Antibody variants against a putative mannose-6-phosphate isomerase

The target is a putative mannose-6-phosphate isomerase from Micrococcales.

Target sequence: MTNLDDRRADVFSVERPWGDFRSFCQNERATVKVITVNPGQRLSLQTHAQRAEMWTVLDAAPLEVTVGERTWSAEQGELIWVPQGAVHRMANTGDRPARILEVGFGHFDEEDIVRIEDDYARD

Starting antibody Fv, with heavy and light chains each numbered sequentially: VH: QVQLVQSGAEVKKPGASVKVSCKAFGYTFKYSDMHWVRQAPGQGLEWVGWIFLLTGVTKYAQKFQGRVTMTRDTSISTAYMELSRLRSDDTAVYYCARPGNTPEGAGLDVWGQGTMVTVSS VL: DIQMTQSPSSVSASVGDRVTIACRASQDISNFLNWYQQRPGKAPQLLIYAADKLQSGVPSRFSGSGSGTDFTLTINSLQPEDFATYYCQQMNINSVTFGGGTKLEIK

Structure prediction before any mutation:
Amino acid sequence: MTNLDDRRADVFSVERPWGDFRSFCQNERATVKVITVNPGQRLSLQTHAQRAEMWTVLDAAPLEVTVGERTWSAEQGELIWVPQGAVHRMANTGDRPARILEVGFGHFDEEDIVRIEDDYARD
Amino acid sequence: QVQLVQSGAEVKKPGASVKVSCKAFGYTFKYSDMHWVRQAPGQGLEWVGWIFLLTGVTKYAQKFQGRVTMTRDTSISTAYMELSRLRSDDTAVYYCARPGNTPEGAGLDVWGQGTMVTVSS
Amino acid sequence: DIQMTQSPSSVSASVGDRVTIACRASQDISNFLNWYQQRPGKAPQLLIYAADKLQSGVPSRFSGSGSGTDFTLTINSLQPEDFATYYCQQMNINSVTFGGGTKLEIK
């Protein structure tokens, strides 16, 4: 059984003389994306049946995130857990592109997307 | 079928408030935004704002900041727009409208029938 | 706010004519531009979304084109039911703006 529990406790940073790094997962099956959201735009409201996601905001641009029944303004570097089956969306309220790192745990399937708003648009 | 049904016409005096309702049928109400758009007699369309029905987060046009409040009651699939401190130039038909949801983008694909709000002394 | 400028403000045409309506944005809005038709006394109806995508149920004589700042709605072979007012609209989560409208009248 794939472990879809919250992975945010696994994230850590290491300081080195040359700089630093931040580790998000190690030796796990994961699907990793960088998502760019253009100014004034948002992603579809979605759920996934077979995976959970961890997000971190890469830029200081204002990014509104929805997970479950909460919408809030995410800070740069903030870790966000998206539980399996949770409703989620990202929206860029700023005037420049914003990037999010998404680490997906569990099974990635292109057809494992339920666009909740899409169901009502088909009437 | 998908449908938005608005409350009836209102006549108000300057300085009063009005609250227009918009009841949704045929789709899952709370997983959508709701926009409000008005049209003064003989004029074009003017956006008032939107509310995300799931979480209650709102965005209002700058012109209406401080005078408009958008709310919803998900148990009866109804969105509300309240406009306070009414003026004669708030006389308009007020529409609720739902955005579509496609990967390529969205327009306002379902509109209510409109609610005439008349502000006169 | 992004200003949307429509031209012409009105046009007279005959059944069977081809009509072109222009919409210009004050800044680059990519393809986030919608077109609406409004018949007298009725709510607006969506025709085109994402600049060039035809809404379900809209006749194929309607088409949209453009990106960035300059957009066009074209109606081929006008029908009696097409005499209405047309609005363009930019769609941005911070602010939504409509053009001033173009009234299409029977000649």

All structures and binding effects described here are computed predictions, and none has been measured in a laboratory.

The first step combines heavy Y27I and light I93D. Heavy Y27 only grazes target Y120, while light I93, in CDR-L3, makes a backbone hydrogen bond to target G40 and rests against G40, R42, A91 and T93. Predicted affinity falls steeply. No reliable bound arrangement emerges. A charge may be costly where isoleucine was packed, but the two mutations are not separated. The starting design remains the template.

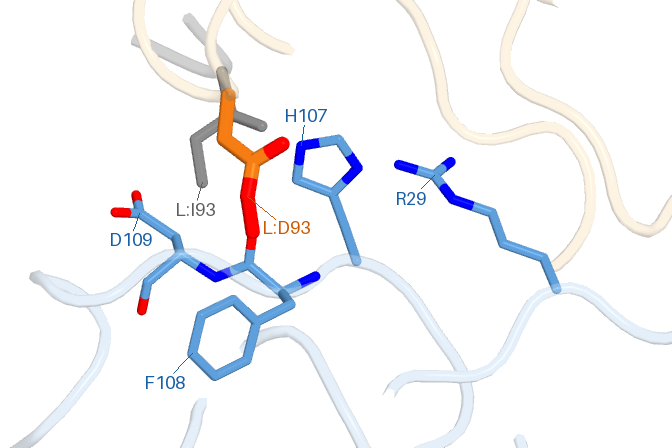
Light I93D near target R29, H107, F108 and D109, with the old binder laid onto the new pose; the old side chain is gray, the new one orange and the target residues blue. Dashes in these pictures mark polar contacts in a single prediction; some don't hold up in repeat predictions, and the text doesn't count them.

The next step makes heavy N101V, light M91F and light N94F. Heavy N101 touches target E117, light M91 brushes Q41, and light N94 hydrogen-bonds to the backbone of T93. The calculation strongly disfavors this variant and cannot place it with confidence. Replacing two polar interface side chains with hydrophobic ones may be the cause.

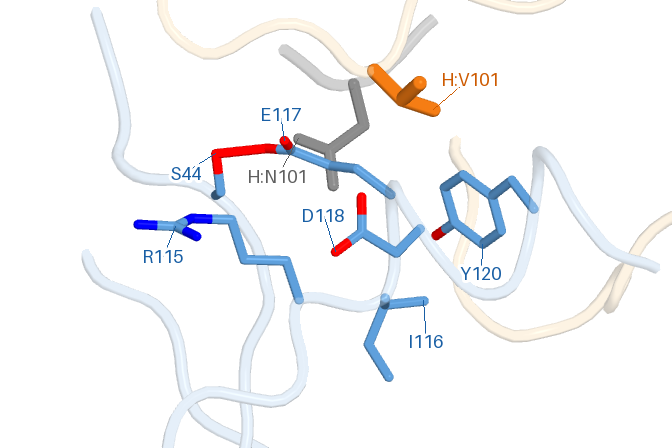
Heavy N101V beside target S44, R115, I116 and E117.

Heavy Y27M, Y31L and P103D come next. Heavy Y27 grazes target Y120, heavy Y31 lies against L45 and I116, and heavy P103, in CDR-H3, leans on R115. This variant is predicted to bind more tightly and becomes the template. Heavy M27 has no steady contact and L31 keeps target I116. Heavy D103 forms a salt bridge with target R115 and hydrogen bonds with Q46 and with both the side chain and backbone of S44. Elsewhere, heavy K30 pairs with target E69 and heavy N101 reaches L45. The aspartate, accepting bonds that a proline ring cannot, is the likeliest contributor, though it is not tested alone.

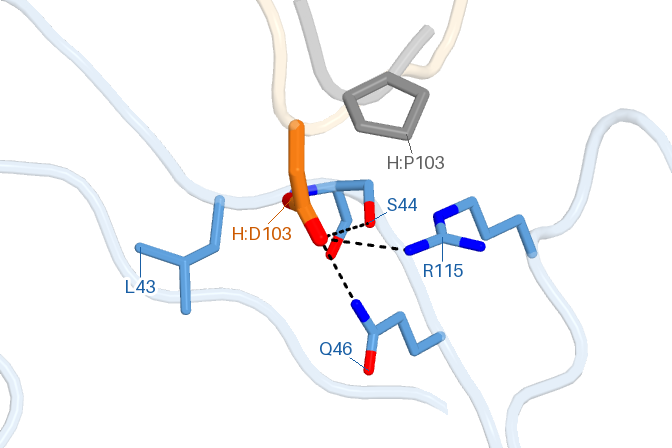
Heavy P103D with target L43, S44, Q46 and R115.

The following step pairs heavy P99E with light M91F. The proline just reaches target R42, and the methionine bonds to target Q41 through its backbone. Predicted affinity rises, and both mutations are carried forward. Heavy E99 makes a salt bridge with R42, while light F91 keeps the backbone bond. Heavy D33 also settles against R42, and light F32 against target N38. The new charge pair is a plausible reason, although the phenylalanine may contribute.

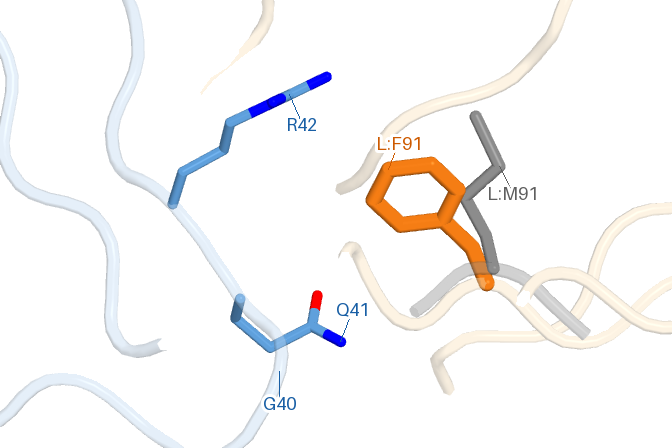
Light M91F next to target G40, Q41 and R42.

Next are heavy M27I, heavy L54V and light I93V. Heavy M27 now skims target Y120, heavy L54 in CDR-H2 touches E69, and light I93 sits against G40, R42 and T93. The combination is expected to hurt binding, so the template stays. Heavy I27 meets target D118, heavy V54 has only glancing contact with L45 and G68, and light V93 retains the isoleucine's partners. The smaller valines may fill the interface less well.

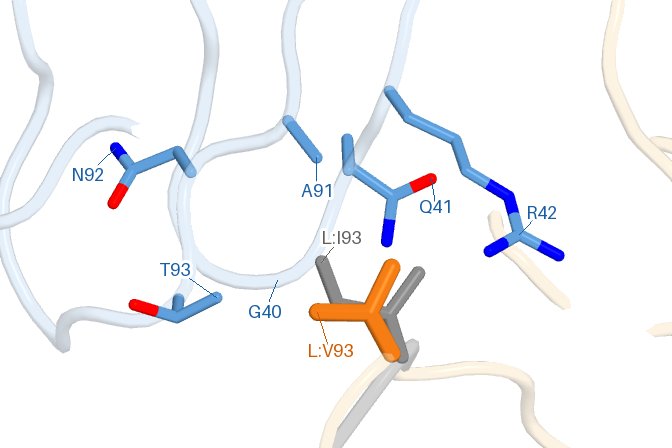
Light I93V among target G40, R42, A91 and T93.

Heavy M27Y alone then restores the starting residue where methionine skims target Y120. Predicted binding is essentially unchanged, and the template keeps methionine. Tyrosine makes the same faint contact, suggesting that the choice between them matters little at this edge of the interface.

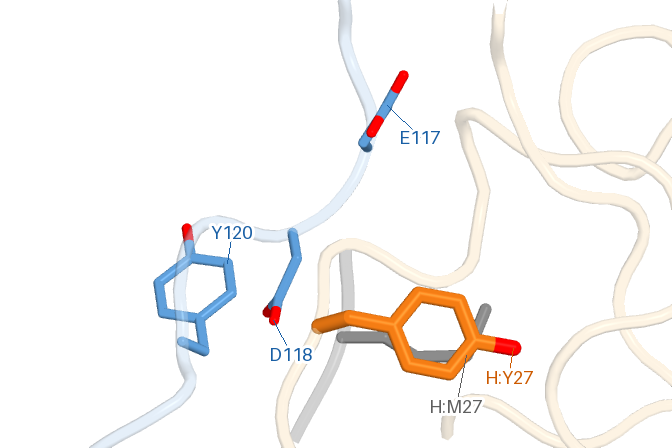
Heavy M27Y near target E117, D118 and Y120.

Another step changes CDR-H3 through heavy N101S, D103L and D109A. Heavy N101 lies against target S44 and L45 and bonds to the L45 backbone. Heavy D103 engages target S44, Q46 and R115, whereas heavy D109 has no lasting contact. The variant is predicted to bind far more weakly and is dropped. Its placement is uncertain, but leucine cannot reproduce the aspartate's polar bonds, which may account for part of the loss.

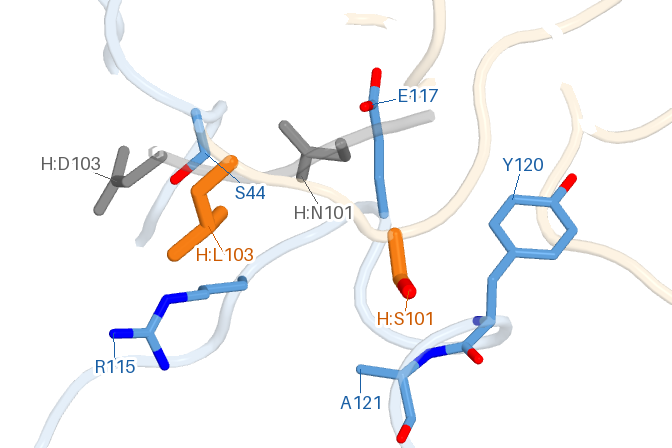
Heavy N101S and D103L near target S44, R115, E117 and Y120, with the old binder laid onto the new pose.

Heavy R98Y is then combined with light N94P. The arginine has no steady target contact in this template, and the asparagine bonds to the backbone of target T93. The pair is predicted to impair binding severely and is not kept. There is no trustworthy structure to inspect. Proline would remove the hydrogen-bonding side chain and constrain CDR-L3, while the arginine may help shape CDR-H3.

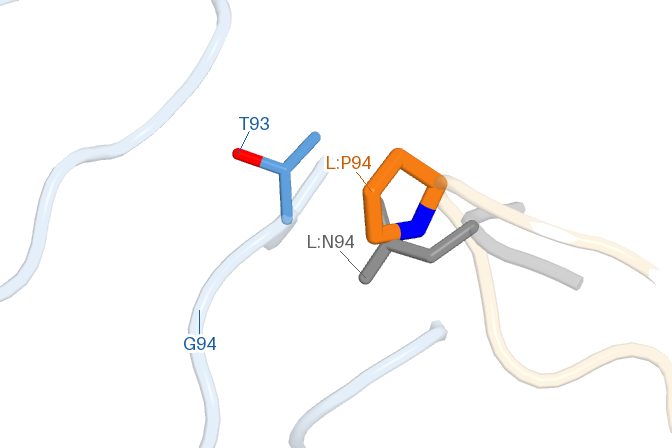
Light N94P beside target T93 and G94.

The next step is heavy D33Y alone, in CDR-H1, where aspartate forms salt bridges with target R42 and R89. Predicted affinity falls sharply, and the aspartate stays. Tyrosine touches both arginines and hydrogen-bonds to R89, but offers no negative charge. Heavy T28 gains target I116, while heavy F52 loses R89 and heavy T55 loses E69 and R70. This site appears to need a compact acid, and the bulky ring may also displace CDR-H2.

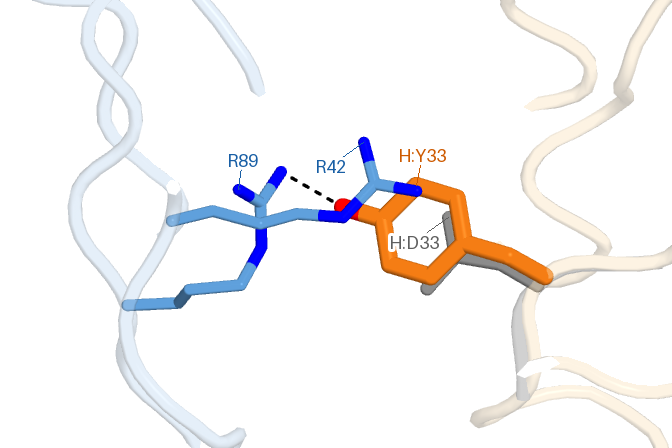
Heavy D33Y facing target R42 and R89.

Heavy L31Y follows, restoring the starting residue where leucine lies against target L45 and I116. The calculation favors it, and it enters the template. Tyrosine keeps both contacts and adds target V87, probably because its ring covers more of this hydrophobic patch. The earlier Y31L may therefore have been a cost hidden within a favorable group.

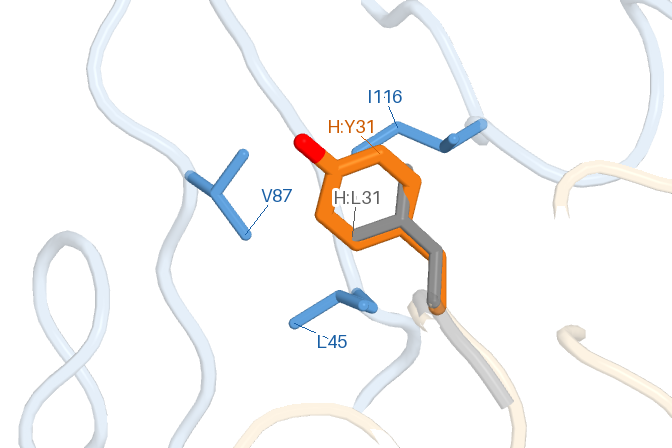
Heavy L31Y with target L45, V87 and I116.

Heavy M27Y, heavy N101L and light F32N are then made together. Heavy M27 has no stable contact, heavy N101 touches target S44 and bonds to the L45 backbone, and light F32, in CDR-L1, covers N38 and Q41. The variant is predicted to bind more weakly and is set aside. Heavy Y27 makes no steady contact either, and light N32 keeps only Q41. Heavy L101 touches target L43, S44 and E117 without the backbone bond. Heavy D103 loses its hydrogen bonds to S44, and heavy K30 its salt bridge. A disturbed CDR-H3 network and reduced light-chain packing could both matter.

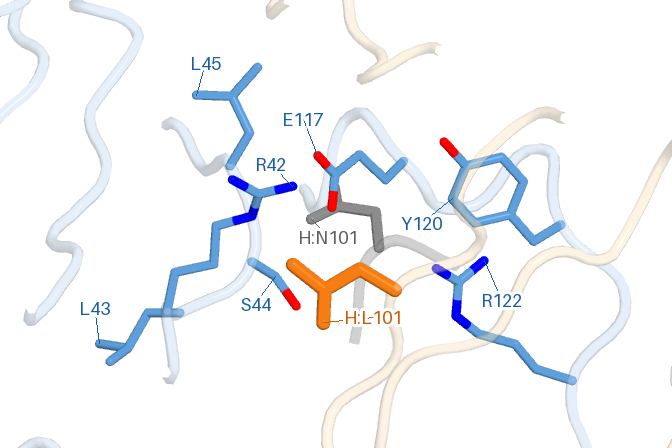
Heavy N101L among target L43, S44, L45 and E117.

Light F32N is also tried with heavy N101E, again replacing the ring on target N38 and Q41 and the amide on S44 and L45. This pair is predicted to impair binding, leaving the template unchanged. Light N32 again retains only Q41. Heavy E101 gains salt bridges with target R42 and R89 but sits close to the like-charged E117, and heavy D103 loses its hold on S44. The added charge pairs apparently do not offset these costs.

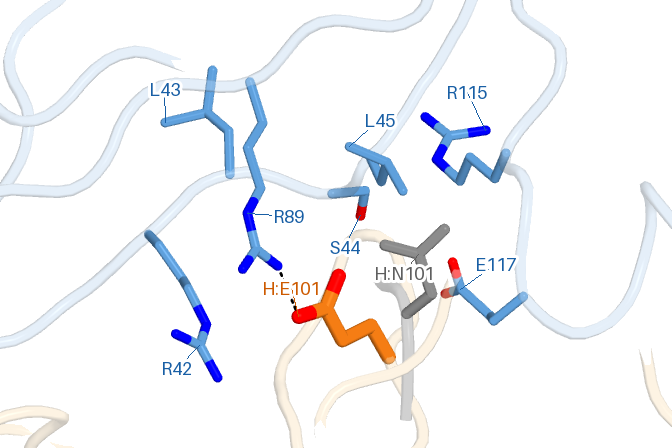
Heavy N101E with target R42, S44, R89 and E117.

Heavy Y31F, L54I and R98N form the next step. Heavy Y31 covers target L45, V87 and I116, heavy L54 lightly touches the surface around E69, and heavy R98 now has a salt bridge with E117. The set is strongly disfavored by the calculation and is not kept. Heavy F31 holds the same patch, heavy I54 rests on target E69, and heavy N98 hydrogen-bonds to R122. The lost salt bridge is one candidate cause. However, the earlier variant lacking heavy R98 also fares badly with no such bridge to lose, so a structural role is possible. Neither step isolates the arginine.

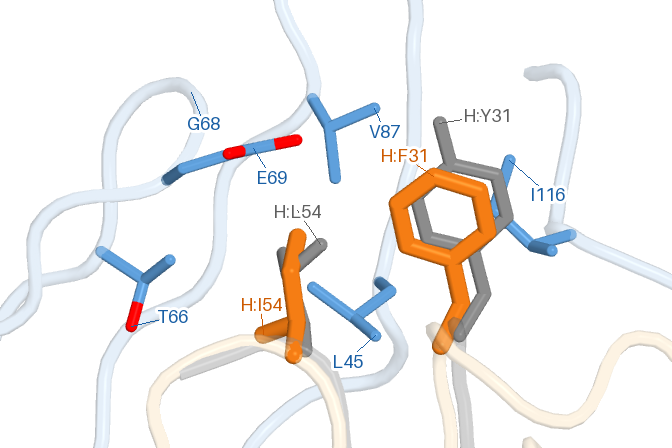
Heavy Y31F and L54I near target L45, E69, V87 and I116.

Heavy D33E is then paired with heavy N101E. The aspartate bridges target R42 and R89, and the asparagine engages target S44 and L45. The pair is expected to hurt binding greatly. Both glutamates form salt bridges with the two arginines, but both lie near target E117. Heavy D103 loses its S44 hydrogen bonds and heavy Y31 loses V87, although heavy R98 gains target D119 and heavy T102 gains Y120 and A121. Crowded negative charge probably shifts the loops.

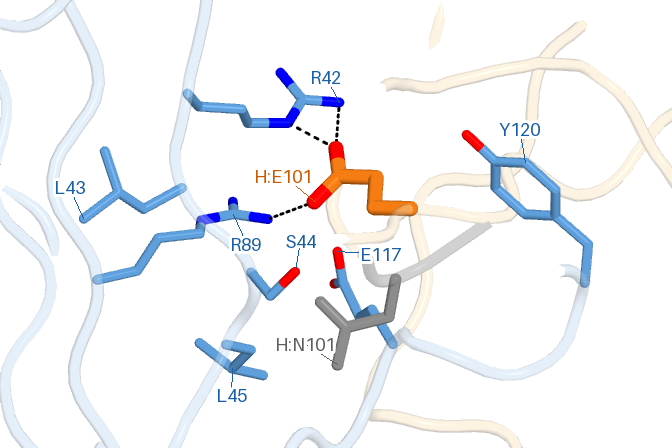
Heavy N101E beside target R42, L45, R89, E117 and Y120.

The best design overall carries heavy Y27M, P99E and P103D with light M91F. It is predicted to bind far more tightly than the start, with moderate confidence in the modelled interface.

Final sequence: VH: QVQLVQSGAEVKKPGASVKVSCKAFGMTFKYSDMHWVRQAPGQGLEWVGWIFLLTGVTKYAQKFQGRVTMTRDTSISTAYMELSRLRSDDTAVYYCAREGNTDEGAGLDVWGQGTMVTVSS VL: DIQMTQSPSSVSASVGDRVTIACRASQDISNFLNWYQQRPGKAPQLLIYAADKLQSGVPSRFSGSGSGTDFTLTINSLQPEDFATYYCQQFNINSVTFGGGTKLEIK

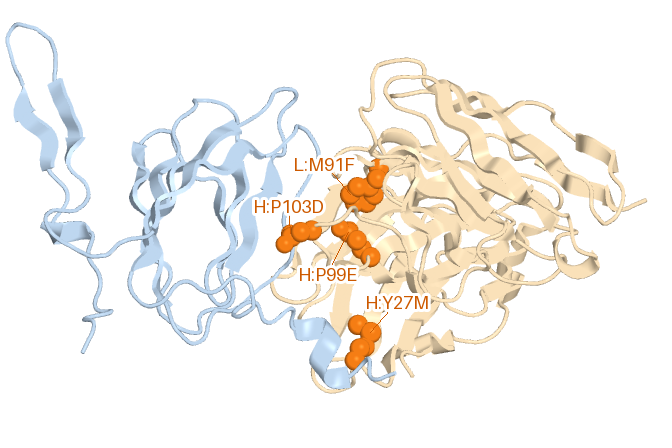
The whole final complex, with the target pale blue, the binder pale orange and the side chains that differ from the start as orange spheres.

The predictions favor well-placed acids: aspartate at heavy 33 for target R42 and R89, glutamate at heavy 99 for R42, and aspartate at heavy 103 for S44 and Q46. They prefer tyrosine to leucine at heavy 31, over target L45, V87 and I116, and accept methionine or tyrosine at heavy 27. Only heavy 27, 31 and 33 are tested singly, so the other preferences are less certain.

The favored design also keeps asparagines at heavy 101 and light 94 to bond with the target backbone, arginine at heavy 98 opposite target E117, and hydrophobic packing from light F32 and I93 along the target loop from N38 to R42. The predictions argue against a bulky neutral residue at heavy 33, extra negative charge near target E117, and trading the hydrogen-bonding side chains of CDR-H3 and CDR-L3 for hydrophobic ones.